# Minibinder variants against an HxlR-type helix-turn-helix protein

The target is an HTH hxlR-type domain-containing protein from Desulfovibrionaceae.

Target sequence: MGGKRRTGYSTELPGANVYTVPCPIIHALNLIGGKWKLPVLWHLFDAESVRYNELKRSVVGITNIMLTQCLRELEAAGLVSRNDFGEVPPRVEYSLTGRGRELLPALRELYKWGEKQLARTAEADPPSS

Starting minibinder, 63 residues: SYEQMYEEFKEHYAEFAHDAEEARKAGDPEDEKENRDMMAENEELIALYKENIKEQRAENGLQ

Modelled complex:
């Protein structure tokens, strides 16, 4: 490669953190990583929109503060939209944005891979516990 | 912000309260209890964030 490094690499990219430029996978993990974001997104893929309390019931083990913060972060990432219908009692529903729906093929593949890993763990069967 | 979280927990409380009443009318005591438990959780968060807002304002010289 007779190329030179372009000086724009450092000037056009974030360079002030532990990662100067996250690879696309790291960037994706920053958007959808953590304990609760993928489970929440998964439930949103099954419906056009979902009420808050329905999500709370569907994502086993999530607390109200965790779900609220998770939804705010997903909304800030542009993956989820919050629809306030202005009713009394309040009716707020969440749905995937177009960007959020683009994740579905990737998450389906990750799901399939995960199923294989669960089967391998079951086949490696702990010694009798 | 604390104020935004506070308002959201109040919304969740009201939505769970509605669902609890609908479950009671439907004769579904398990669903009613579940929604009332969620109401209680949000009520605690409402109280907590109300105090967080007061503390933040006191630190900033607001009352």
């Amino acid at each position: 490669m007779g190329g030179k490094r372009r000086t724009g690499y450092s000037t056009e990219l974030p360079g002030a953190n532990v990662y100067t430029v996250p690879c696309p996978i790291i960037h994706a993990l920053n958007l959808i990583g953590g304990k609760w974001k993928l489970p929440v997104l998964w439930h949103l893929f099954d419906a056009e929109s979902v009420r808050y309390n329905e999500l709370k019931r569907s994502v086993v083990g999530i607390t109200n503060i965790m779900l609220t913060q998770c939804l705010r972060e997903l909304e800030a990432a542009g993956l989820v939209s919050r629809n306030d219908f202005g009713e009394v009692p309040p009716r707020v529903e969440y749905s995937l944005t177009g960007r959020g729906r683009e994740l579905l093929p990737a998450l389906r593949e990750l799901y399939k891979w995960g199923e294989k890993q669960l089967a391998r763990t079951a086949e490696a069967d702990p010694p009798s516990s | 912000s604390y104020e935004q979280m506070y308002e959201e927990f109040k919304e969740h409380y009201a939505e769970f309260a509605h669902d609890a009443e609908e479950a009671r009318k439907a004769g579904d005591p398990e669903d009613e209890k579940e929604n009332r438990d969620m109401m209680a959780e949000n009520e605690e968060l409402i109280a907590l964030y109300k105090e967080n807002i007061k503390e933040q304002r006191a630190e900033n010289g607001l009352q």

The site on the target combines a helical surface (Y52, N53, K56, R57, N64, I65, T68, R72) with nearby strands (R82, D84, V92, Y94) and loops (R51, T63, P89 to R91). The binder meets it with two helices. All structures and binding outcomes here are computed predictions, not assay measurements. Each design is made from the running best and compared with it.

## Design 1: L45K

Binder L45, in helix 2, rests against target N64 and I65. Introduced into the running best, L45K produces a predicted loss in binding and is dropped. The variant has no reliable modelled placement, but a charged lysine is plausibly a poor partner for nonpolar I65.

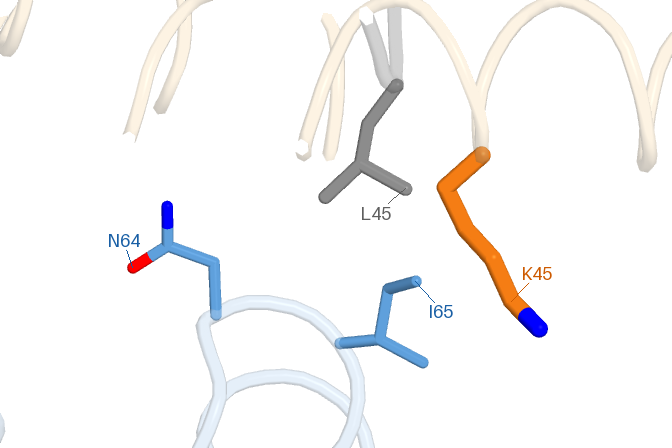
L45K beside target N64 and I65, with the old side chain gray, the new one orange and target residues blue. In every panel, a dashed line is a polar contact in that particular model; a bond that most other predictions lack is treated as absent in the text.

## Design 2: L45W

The same leucine, lying against target N64 and I65, becomes tryptophan. Bottom line on L45W: poorer predicted binding, so leucine stays. The new contacts are uncertain. Since tryptophan is also hydrophobic, size and shape probably matter here too.

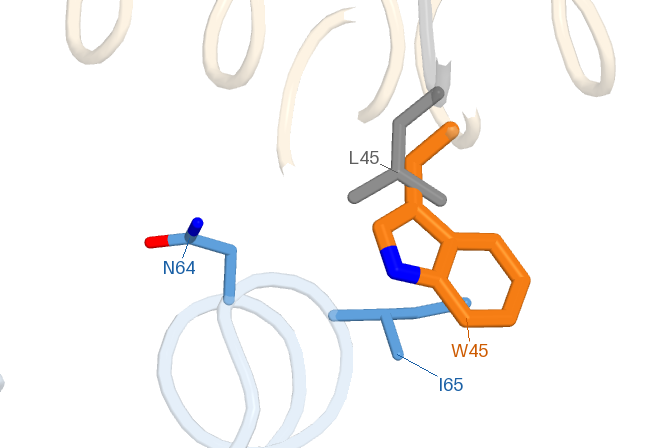
L45W with target N64 and I65.

## Design 3: E15M

Binder E15, in helix 1, forms a salt bridge with target R51 and lies against both R51 and N53. For predicted binding to the target, E15M is highly beneficial, and it enters the running best.

M15 settles against target Y52 and V92, suggesting that a flexible nonpolar chain covering this patch is worth more than an exposed ion pair. Other shifts may contribute: binder H12 gains contact with target T68 and a hydrogen bond to Y94, while binder E11 leaves the like charge of target D84.

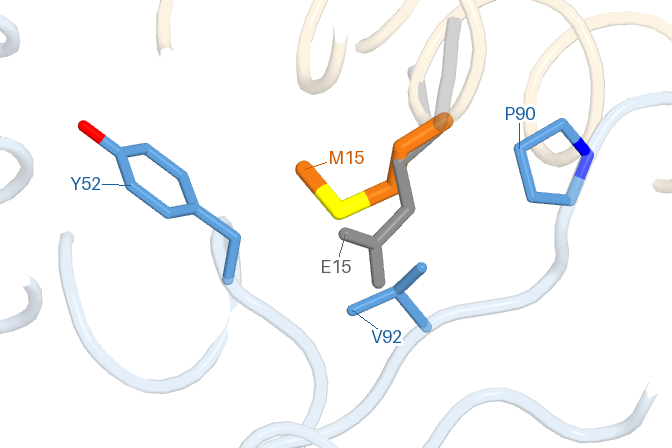
E15M with target Y52, P90 and V92, the old binder overlaid on the new pose.

## Design 4: E8P/D31E

Binder E8 now touches target T68 and R72, pairs with R82 and sits near E75. Binder D31 pairs with target R51. Predicted binding strength for E8P/D31E seems far lower than for the running best, and neither mutation is kept.

No dependable pose emerges. Proline could disrupt helix 1, since it cannot donate a backbone hydrogen bond, but its effect is not separated from that of D31E.

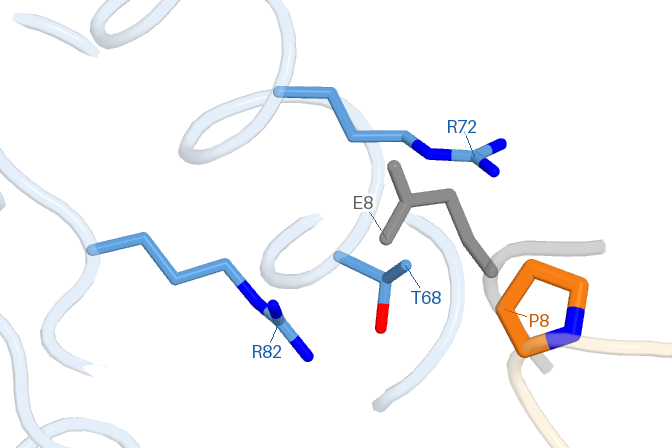
E8P with target T68, R72 and R82.

## Design 5: D31W

Binder D31, the helix 2 partner of target R51, becomes tryptophan. The D31W variant shows sharply reduced predicted binding and is discarded. W31 lies against target N53, E54 and R57, but the salt bridge is gone. Aromatic bulk apparently cannot replace a small acid beside these arginines.

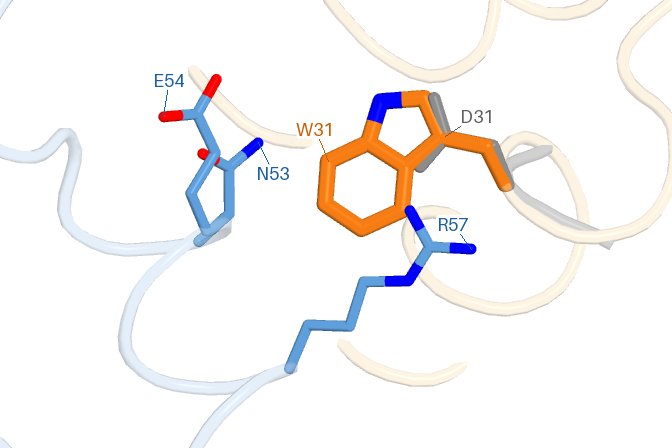
D31W with target N53, E54 and R57, the old binder overlaid on the new pose.

## Design 6: D19A/E34D

Binder D19 only grazes target R51, while binder E34 touches N53 and forms a salt bridge with R57. Under D19A/E34D, predicted affinity moves steeply downward, and the running best stands.

The complex cannot be modelled with confidence. Removing one acid and shortening another may weaken pairing with the target's arginines, though either mutation could dominate.

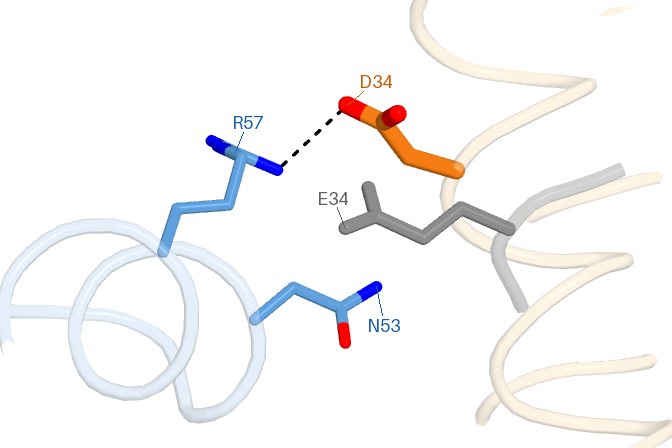
E34D with target N53 and R57.

## Design 7: F9Y/N35G

Binder F9 sits against target I65 and T68, and binder N35 hydrogen-bonds to target N53. Introduced together, F9Y/N35G produces a large loss in predicted binding and is not retained.

Without a trustworthy pose, the cause stays open. Tyrosine may push a hydroxyl into a snug contact, while glycine removes a hydrogen-bonding side chain and tends to loosen helices.

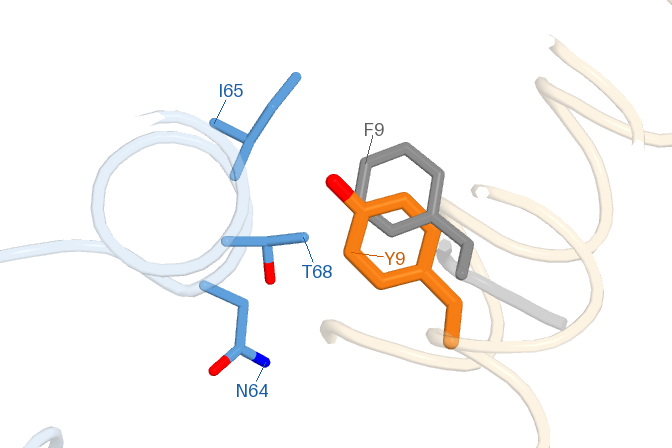
F9Y with target N64, I65 and T68.

## Design 8: M38N

Binder M38, in helix 2, contacts target Y52 and N64. Bottom line on M38N: improved predicted binding, and the mutation is carried forward.

N38 hydrogen-bonds to target K56 and N64 and also rests against K56. A short amide probably suits these polar groups better than methionine does. Elsewhere, binder E8 regains a salt bridge with target R72, and binder H12 loses its bond to Y94.

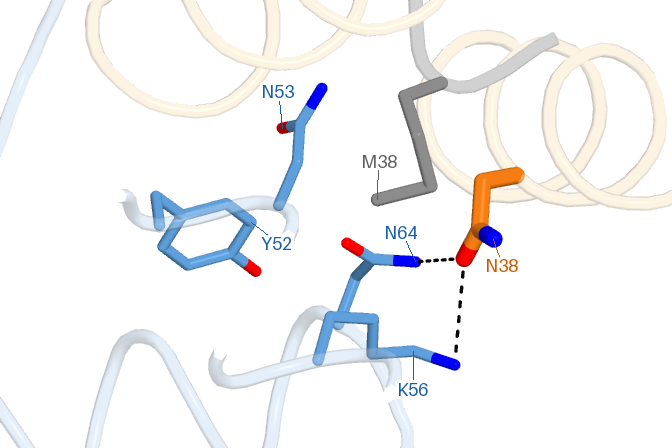
M38N with target Y52, N53, K56 and N64.

## Design 9: E8D

Binder E8 lies against target T68 and R72, pairing with the arginine. For predicted binding, E8D is roughly neutral, so E8 remains.

D8 keeps the T68 contact and the salt bridge, which may explain the tolerance. Target R72 loses a hydrogen bond with binder Q4 and contact with binder M5, at little apparent cost.

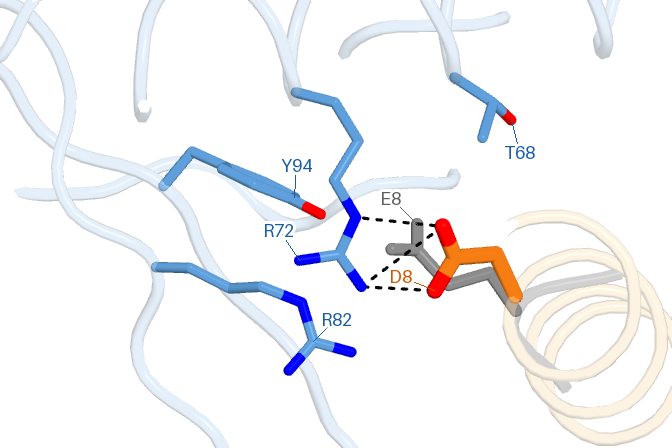
E8D with target T68, R72, R82 and Y94.

## Design 10: L45V

Binder L45 still spans target N64 and I65. Modelled binding strength for L45V seems much lower than for the running best, which keeps its leucine.

V45 reaches only I65, and a new salt bridge between binder E41 and target K56 does not compensate. Valine is shorter and less favorable in a helix. Taken with lysine and tryptophan, this suggests a need for leucine's particular shape and nonpolar character.

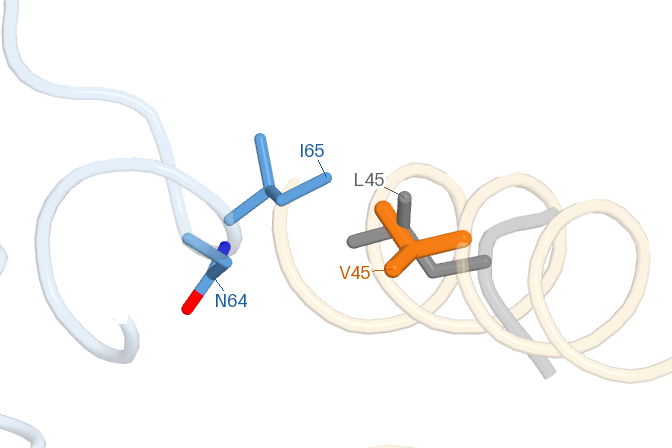
L45V with target N64 and I65.

## Design 11: E11I/N52L

Binder E11 pairs with target R82 and touches V92, but also sits near acidic D84. Binder N52 has no lasting target contact. The E11I/N52L variant shows improved predicted binding and becomes the running best.

I11 rests on target P90, while binder L52 stays off the interface. Binder E8 switches its salt bridge from target R72 to R82, and binder M15 shifts from target Y52 to N53. Trading repulsion from D84 for a nonpolar contact is a plausible explanation, but L52 might also stabilize helix 2, so neither mutation can take the credit alone.

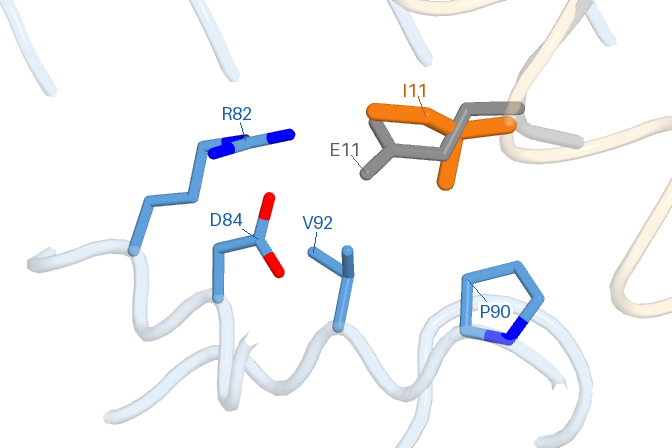
E11I with target R82, D84, P90 and V92.

## Design 12: A14D

Binder A14, in helix 1, touches target P90. Under A14D, predicted affinity hardly moves, and alanine is retained. D14 makes the same contact, perhaps with its charge facing solvent.

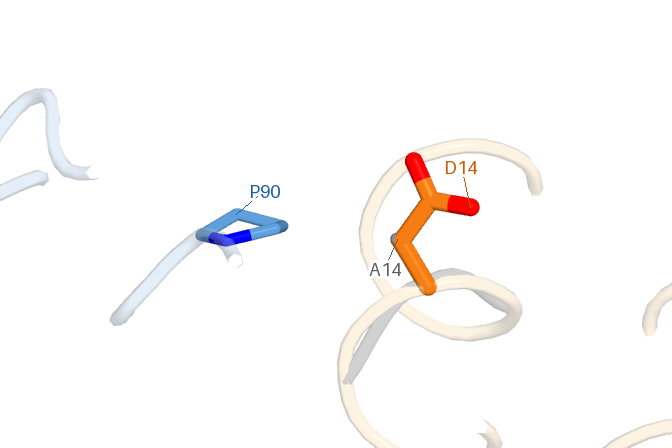
A14D with target P90.

## Design 13: I11K/E41K

Binder I11 contacts target P90. Binder E41 lies against target T63 and N64, hydrogen-bonding to both the backbone and side chain of N64. Introduced into the running best, I11K/E41K produces a large predicted loss in binding and is dropped.

Both positions lose those contacts, with K11 now near target R82 and K41 near target K56. Repulsion between positive charges probably adds to the cost, although each mutation's share is unknown.

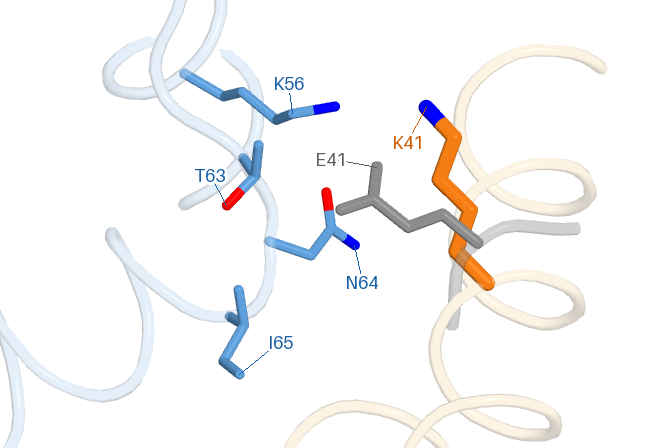
E41K with target K56, T63, N64 and I65.

## Design 14: F16A

Binder F16, in helix 1, covers target Y52, N53 and K56. Bottom line on F16A: far poorer predicted binding, so phenylalanine stays.

A16 merely brushes N53, and neighboring binder M15 loses its backbone hydrogen bond to N53 and its packing against N53 and R91. The ring likely both fills space and holds this stretch of helix in position.

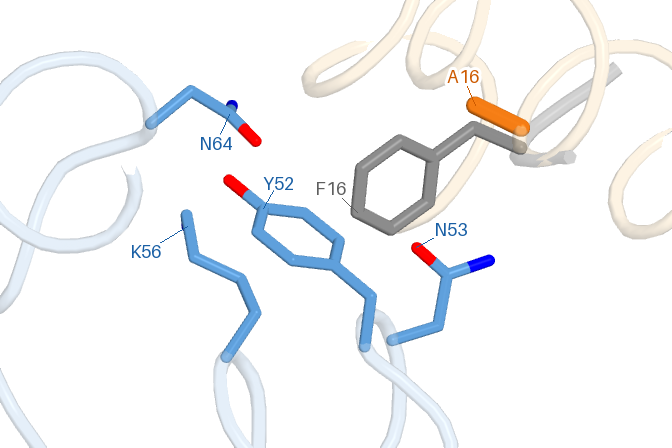
F16A with target Y52, N53, K56 and N64.

## Design 15: A47K

Binder A47, in helix 2, makes no persistent contact with the target. For predicted binding, A47K is essentially neutral and is not adopted. K47 is likewise uninvolved, which probably explains why its charge is tolerated.

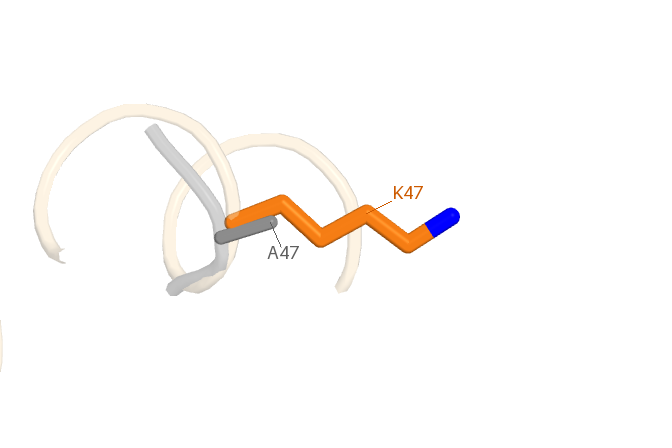
A47K, with no target residue close enough to draw.

## Design 16: H18S/E41D

Binder H18 touches target P89, while binder E41 contacts T63 and bonds to the backbone and side chain of N64. Predicted binding strength for H18S/E41D seems about level with the running best, which is left unchanged.

S18 still touches P89, and D41 keeps only the hydrogen bond to the N64 side chain. These contacts may suffice, though opposing effects of the two mutations could also cancel.

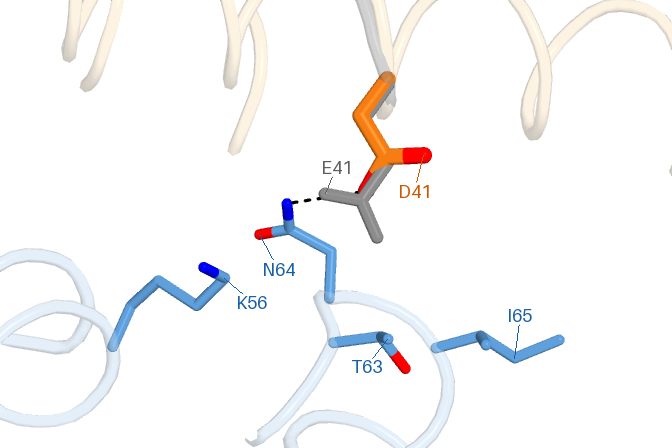
E41D with target K56, T63, N64 and I65.

## Overall best: E11I/E15M/M38N/N52L

Design 11 is the overall best, with predicted binding far better than that of the start.

Final sequence: SYEQMYEEFKIHYAMFAHDAEEARKAGDPEDEKENRDNMAENEELIALYKELIKEQRAENGLQ

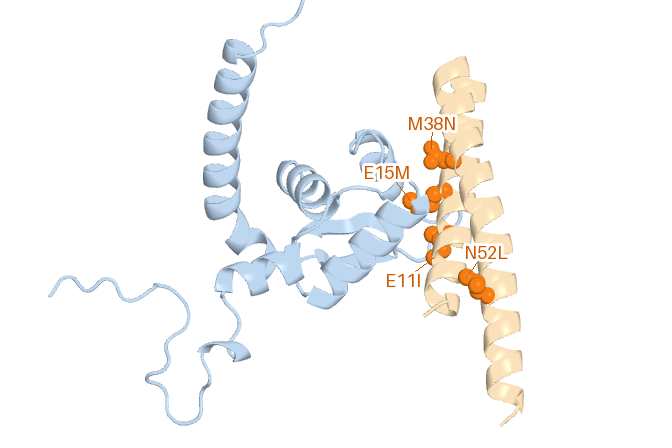
The final complex, with the target pale blue, the binder pale orange and the E11I/E15M/M38N/N52L side chains as orange spheres.

## What this target wants from a binder

The predictions favor well-fitted nonpolar side chains at three binder positions: methionine at 15 against target P90 to V92, phenylalanine at 16 over Y52, N53 and K56, and leucine at 45 against N64 and I65. Binder F9 and I11 also appear suitable, though the evidence comes only from paired mutations.

Among polar binder positions, the predictions favor asparagine at 38 for hydrogen bonds to target K56 and N64, and aspartate at 31 near R51 and R57. Paired mutations tentatively support keeping binder D19, E34, N35 and an acid at 41. Either acid serves at binder position 8, and positions 14, 18 and 47 accept the substitutions tried.

The changes to avoid are shrinking binder F16, altering the size or charge of L45 and putting aromatic bulk at 31. Less certainly, the predictions also disfavor lysines facing the target's basic residues, and proline or glycine within the binder's helices.